User: What surface of the Bacillales transcriptional regulator YqjI does this 83-residue minibinder cover?

Target: MDKELMKGSIDLLLLSLLSQKKLYGYEITKILKEMSMGKYQISEGTLYSALKRLDKKEFITGHWKESESSRRKYYHVTENGQTELERKRECFYFLEKLVQKSAEQF

Starting binder: SNLTPAQRRRFMRKVRRIARRILYIGANGGDDDAFDNEENIDELDAQLQELRDFIASVGADEDEMMDLFWDALDEIADEAEAQ

Here is the predicted structure of the unmutated complex.
């Protein structure tokens, strides 16, 4: 997997996942690995970096889910995050079409 | 998990070291891209690999131990922000 290309897409992937379900950190790593059929295993450092970045920008937010003996921080997409997700999807789709057009230009 | 008390203490020492590294990077990076610095990511990943190697060396379940790691990391980070 091209690491530089995936780095540019990680925020889109996280917003897309978190828009559908509240997830905690390790759960996200497992889902990404399963979705990619083992071709992409995000490092914990990269994932934590992306979660902190999206949280600081208020595109996601976390809340604690408590039990009698523990608590776990779950993330979900905010309203601003949903808007950003839609913007990133459109940009990604446009880039794909542009790459296709460039291959056909000559 | 099946960790002895001594093994659990060693696990938590490694977790706290990683958490301190993460907090140091965030405090000293100066902007949103501090964690995107390739050297910082490589150092963090090396520490995480050491943690995974320890988990394997003691025969513990990786999923269970990594759940504990993420829970502890979030707690430590939350406590640091509350200061």

Expert: It covers a helical face running from target E44 to R53, the nearby Y24 and Y26, and strands carrying W64, R71, R72 and K73. The binder meets this aromatic and charged surface mainly with helix 3, joined by helix 2, the preceding loop and a little of helix 1. All structures and binding outcomes here are computed predictions, with no experimental measurements behind them.

User: What happens in the first round, with the binder replacements D45T and W70L?

Expert: The pair is predicted to bind far worse, so the start remains the current lead. Originally, W70 on binder helix 3 lies against target G25, Y26, E44, L47 and Y48, while D45 on binder helix 2 only grazes target S43 and E44. The variant cannot be placed reliably on the target. Leucine probably cannot fill the space of the broad tryptophan ring, though the two replacements are not tested separately.

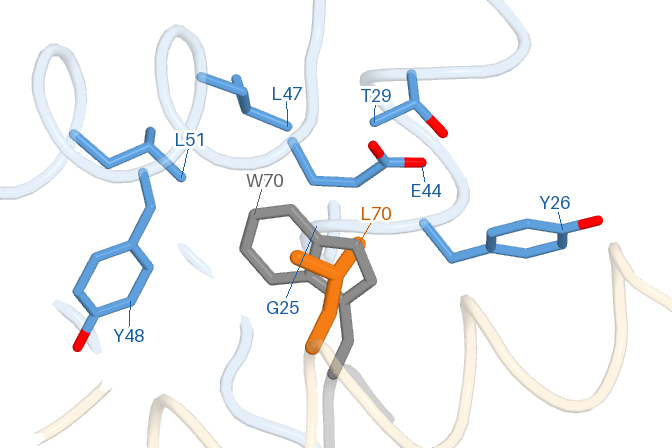
Binder W70L is shown among target residues including Y26, L47 and Y48, with the old side chain gray, the new one orange and target residues blue. The close-ups each come from a single predicted structure, whose polar contacts are dashed; the text counts only contacts that most of the models share.

User: What about D36E in the binder's loop?

Expert: Predicted binding is about the same, and D36 stays. The aspartate rests against target K7 and forms a salt bridge with target R53, whereas the longer glutamate only brushes both. That particular bridge seems to contribute little, or perhaps a negative charge nearby is enough.

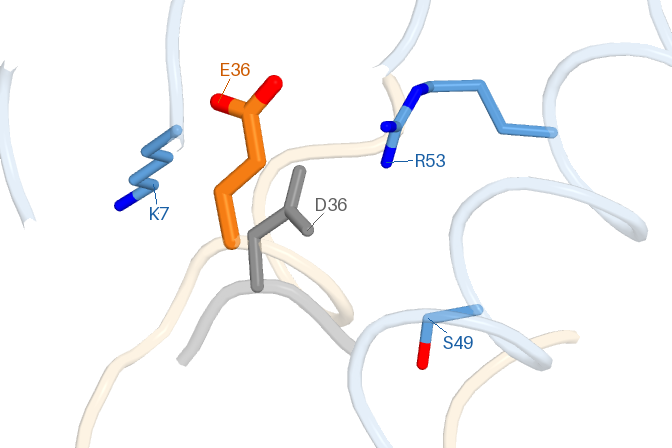
Binder D36E is shown with target K7, S49 and R53.

User: How does D67L on helix 3 fare?

Expert: It is predicted to bind about as well as the current lead and is not kept. Leucine gives up aspartate's hydrogen bond to target Y24 but touches both Y24 and Y26. Binder W70 also gains contact with target Y24, and binder D71 hydrogen-bonds to it, so the gains may offset the loss.

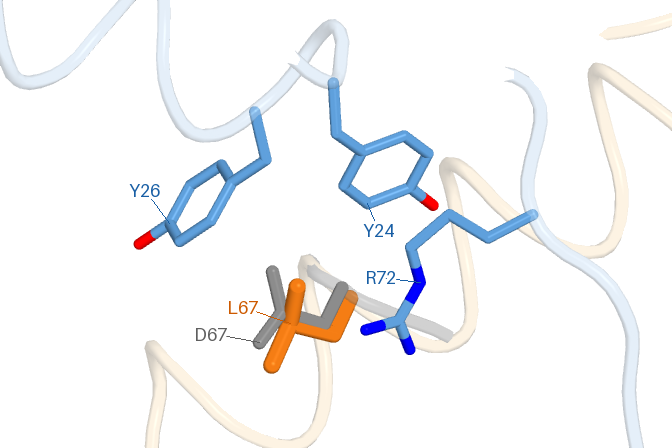
Binder D67L appears beside target Y24, Y26 and R72.

User: And reversing a charge near the end of that helix, with E81K?

Expert: The prediction is essentially unchanged, so the current lead stands. Glutamate's salt bridge to target K52 disappears, and lysine finds no lasting partner. Binder D78 also loses its bridge to target R71, while binder F35 gains a backbone hydrogen bond to target S49, and binder I41 and D45 engage target G45. The outlying bridge appears dispensable.

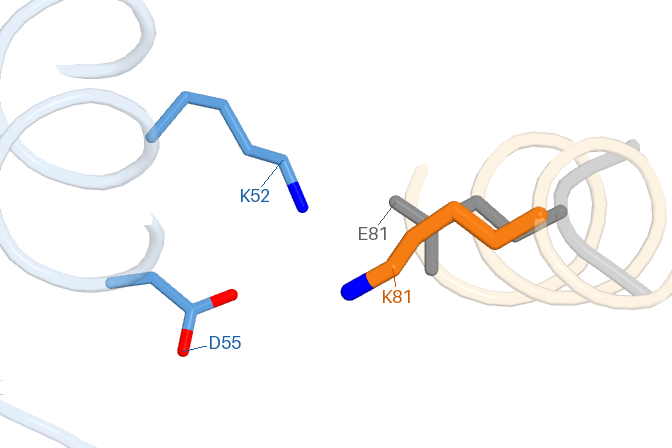
Binder E81K is drawn with target K52 and D55.

User: What does D74L, also on helix 3, do?

Expert: This variant is predicted to bind better and becomes the current lead. Aspartate lies against target W64 and K73; leucine keeps both and adds target Y48 and Y75. Such aromatic surroundings plausibly suit a hydrophobic side chain better than a carboxylate, which is costly to shield from water. Elsewhere, salt bridges form from binder D36 to target K7 and from binder D63 to target K30, while binder E81 loses its bridge to target K52.

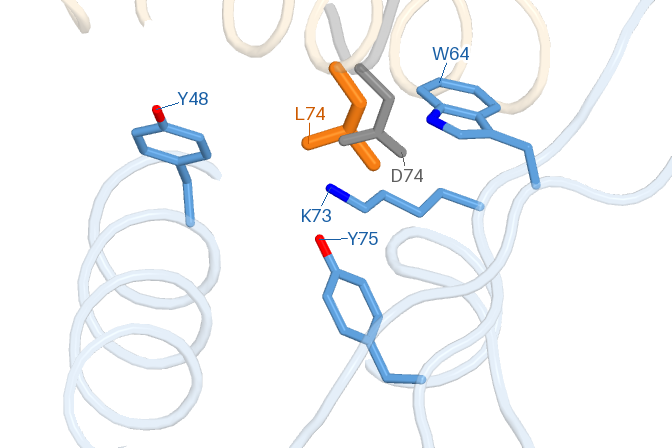
Binder D74L sits among target Y48, W64, K73 and Y75.

User: What comes of combining I22T on helix 1 with A77V on helix 3?

Expert: Together they are predicted to bind better, and both join L74 in the current lead. Threonine touches target Y48 as isoleucine does, while valine trades alanine's contact with Y48 for glancing ones with target Y48 and K52. Those contacts hardly explain the gain. It may be indirect: binder F35 now meets target Y48 and K52 and makes a backbone hydrogen bond to target S49, although salt bridges to target K7, K30 and R72 are lost. Neither replacement can take the credit alone.

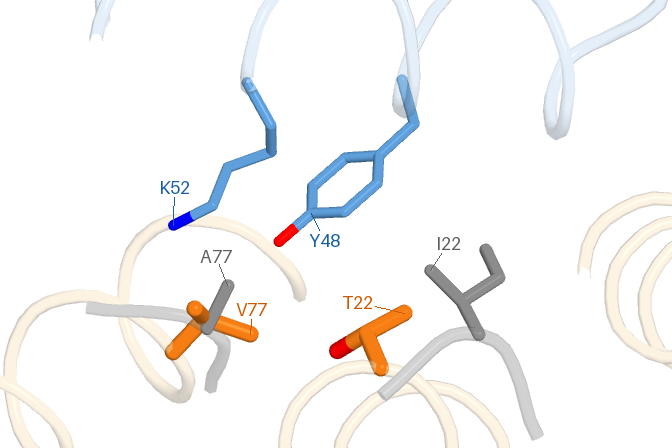
Binder I22T and A77V are shown near target Y48 and K52.

User: How does the round with L44P on helix 2 turn out?

Expert: Far worse binding is predicted, and L44 is retained. Leucine only skims target G45, and proline has no stable contact. The binder shifts on the target, and its F35 comes away from target Y48 and S49. Proline lacks the backbone NH that a helix uses for hydrogen bonding, so distortion of helix 2 is a likely cause.

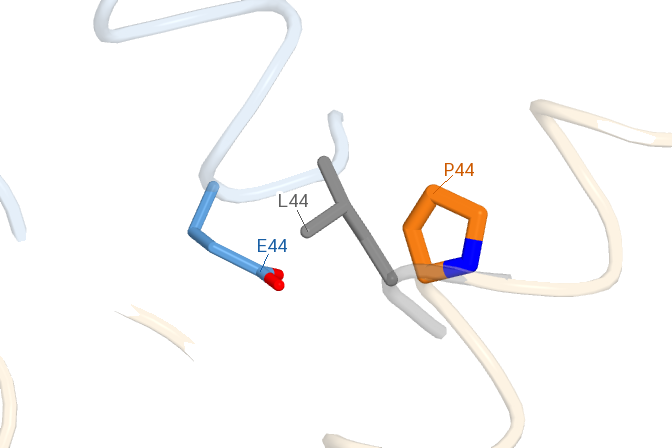
Binder L44P is shown near target E44, with the old binder overlaid on the new pose.

User: Does G26A on binder helix 1 change anything?

Expert: Predicted binding stays level, and the replacement is not carried forward. Neither glycine nor alanine makes a sustained contact with the target. Alanine generally favors helices more than glycine, but no benefit shows here.

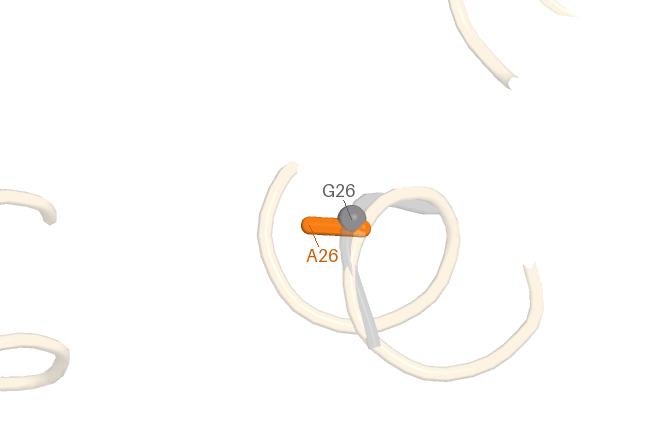
Binder G26A is shown with no target residue close enough to draw.

User: What about F35V in the loop?

Expert: It is predicted to bind worse, so F35 stays. Phenylalanine lies across target Y48, S49 and K52, with a backbone hydrogen bond to S49, and valine holds none of these. Binder D36 also loses its bridge to target R53, and binder W70 its contact with target Y48. The ring probably anchors the loop across a gap that valine is too short to span.

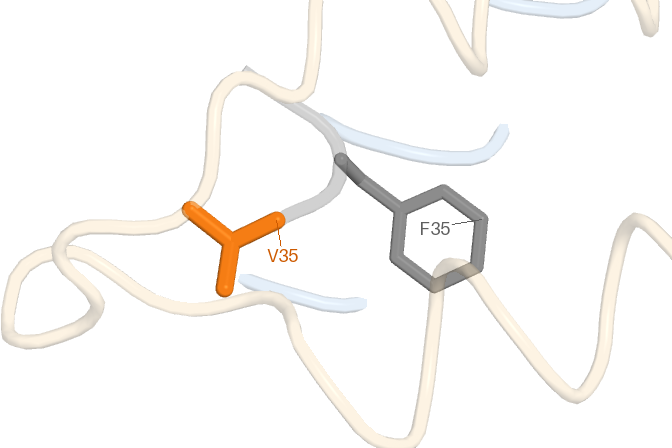
Binder F35V is shown with the old binder overlaid on the new pose and no target residue near enough to draw.

User: And D45Q on helix 2?

Expert: The prediction is for worse binding, leaving the current lead in place. In that design, binder D45 hydrogen-bonds to target S43 and the backbone of target G45. Glutamine keeps the G45 bond and adds bonds to target E44, but merely rests against S43. Meanwhile, contacts are lost between binder I41 and target S49, binder W70 and target L51, and binder L73 and target Y48. A short, negative side chain may fit the start of this target helix best, with a longer one loosening the packing nearby.

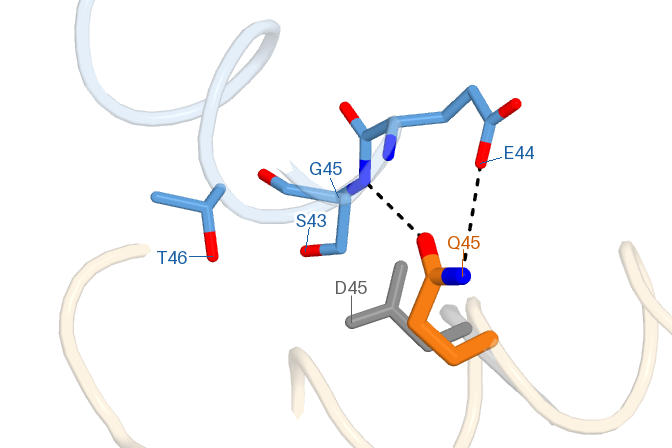
Binder D45Q appears with target S43, E44, G45 and T46.

User: What happens with D45L and W70R together?

Expert: This pair is predicted to bind far worse, and neither is kept. The current lead has D45 bonded to target S43 and G45, and W70 nestled against target G25, Y26, E44, L47, Y48 and L51. No trustworthy arrangement emerges for the variant. Leucine's side chain cannot form those hydrogen bonds, and arginine brings charge to a largely nonpolar site, so either could be responsible.

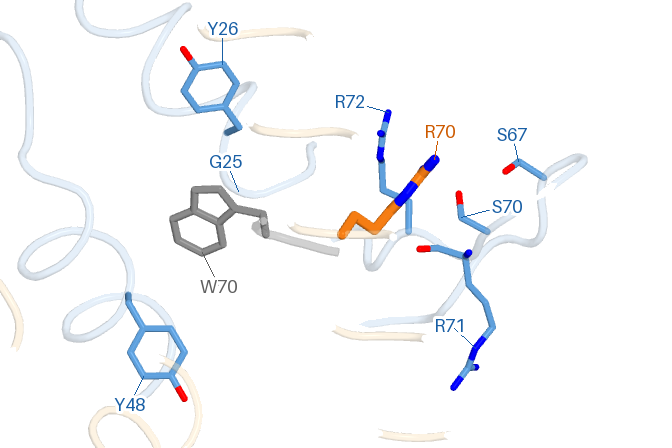
Binder W70R is shown with target residues including Y26, Y48 and R72, the variant overlaid on the earlier design's pose.

User: How about I41H on helix 2 with L74W on helix 3?

Expert: Predicted binding is far worse, so the current lead holds. Histidine exchanges isoleucine's contacts with target G45 and S49 for packing and a hydrogen bond at target T46. Tryptophan keeps leucine's partners, adds target L51 and hydrogen-bonds to target Y75. However, binder F35 loses its bond to target S49 and its contact with target K52, and binder E38 loses a bridge to target K7. The added bulk may unsettle the loop, though this round cannot apportion the blame.

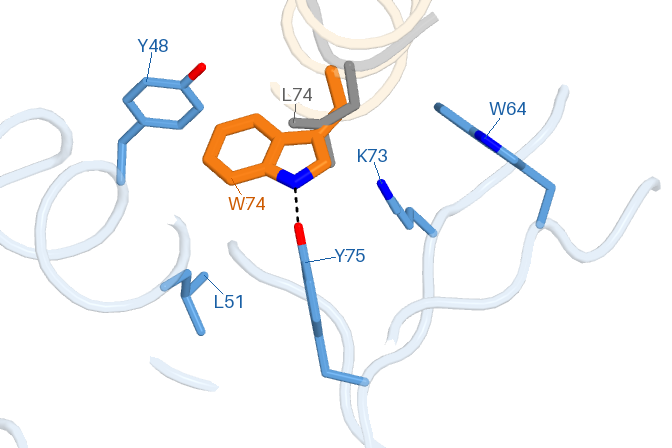
Binder L74W is drawn among target Y48, L51, W64, K73 and Y75.

User: What does D67A on helix 3 do?

Expert: It makes no appreciable difference to predicted binding, and D67 remains. Alanine touches target Y26 in place of aspartate's hydrogen bond to target Y24 and contact with target R72. Binder D63 regains its bridge to target K30. Since leucine is also tolerated here, the aspartate's hydrogen bond looks optional.

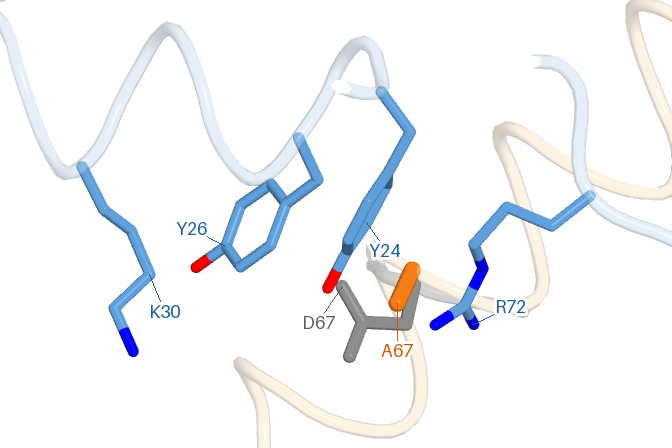
Binder D67A is shown with target Y24, Y26, K30 and R72.

User: And L48I on binder helix 2?

Expert: Better binding is predicted, and I48 enters the current lead. Both side chains lean on target E44, so the contacts do not explain the improvement. Isoleucine branches closer to the backbone and might fit more snugly, but that is conjecture.

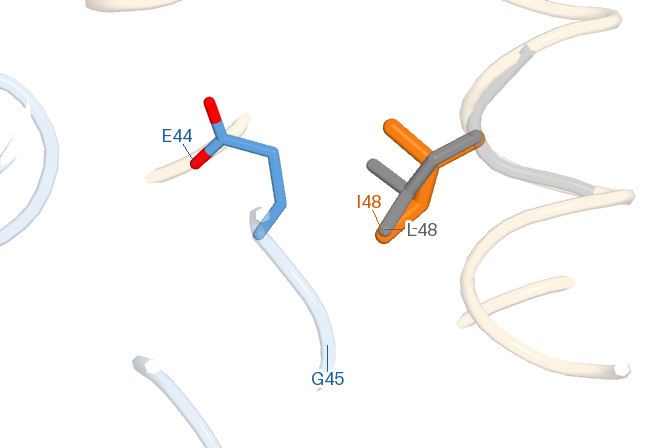
Binder L48I appears beside target E44 and G45.

User: What is the outcome for M66Y with L74W, both on helix 3?

Expert: The combination is predicted to bind far worse and is set aside. Methionine touches target Y26 and E44, while tyrosine retains only Y26. Tryptophan adds target L51, K52 and Y75 to leucine's partners, but binder F35 leaves target Y48, and binder D45 comes close to the similarly charged target E44. Both variants containing W74 disturb binder F35, which suggests crowding, although L74W is never tested alone.

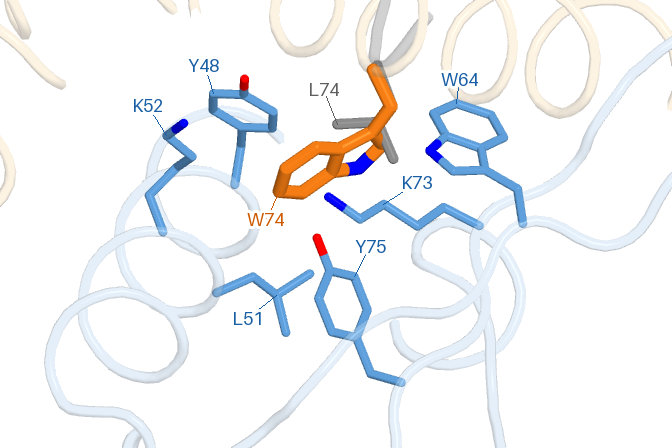
Binder L74W is shown with target Y48, L51, K52, W64, K73 and Y75.

User: How does I41Y on helix 2 fare?

Expert: It is predicted to bind far worse, so I41 stays. Isoleucine fits against target G45 and S49, whereas tyrosine keeps only G45. Binder W70 loses target L51, binder L73 loses target Y48, and binder D45 approaches the negative target E44. A new bridge from binder D32 to target K56 does not make up the difference. A ring may be too bulky where these helices meet, which also fits the histidine variant.

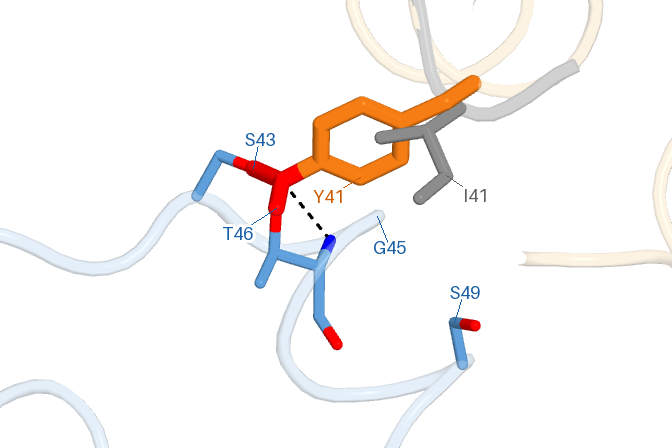
Binder I41Y is drawn with target S43, G45, T46 and S49.

User: Which design ranks highest overall?

Expert: The one carrying I22T, L48I, D74L and A77V. It is predicted to bind far better than the start, with a confidently modelled interface.

Its sequence: SNLTPAQRRRFMRKVRRIARRTLYIGANGGDDDAFDNEENIDELDAQIQELRDFIASVGADEDEMMDLFWDALLEIVDEAEAQ

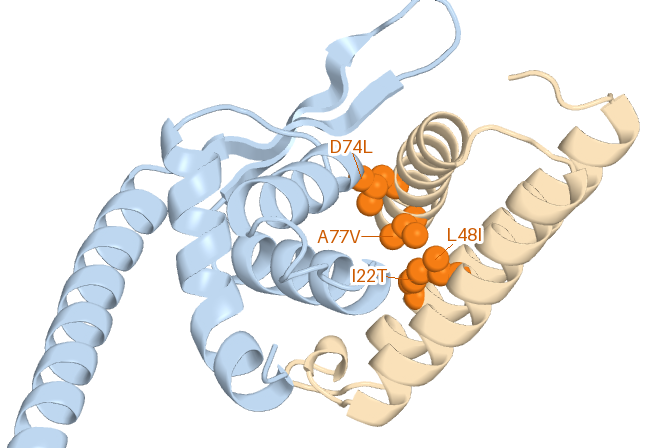
The whole complex shows the target in pale blue and the binder in pale orange, with side chains that differ from the start as orange spheres.

User: What does this target want from a binder?

Expert: The predictions favor well-fitted hydrophobic packing around target Y48. Binder W70 supplies a broad ring between target Y26 and Y48, although the evidence for it comes from paired replacements. Binder position 74 favors a medium-sized nonpolar side chain against target Y48 and W64, and the binder's loop favors an aromatic F35 over target S49 and K52. On binder helix 2, the preferences are isoleucine at 41 and 48, and a short aspartate at 45 to hydrogen-bond with target S43 and G45. Binder T22 and V77 are supported as a pair.

Binder positions 26, 36, 67 and 81 tolerate the replacements tried, even where a polar contact is lost. The predictions argue against proline within helix 2, a ring at binder position 41, a shortened side chain at 35 and glutamine at 45. Less conclusively, they also argue against replacing W70 or enlarging L74 to tryptophan.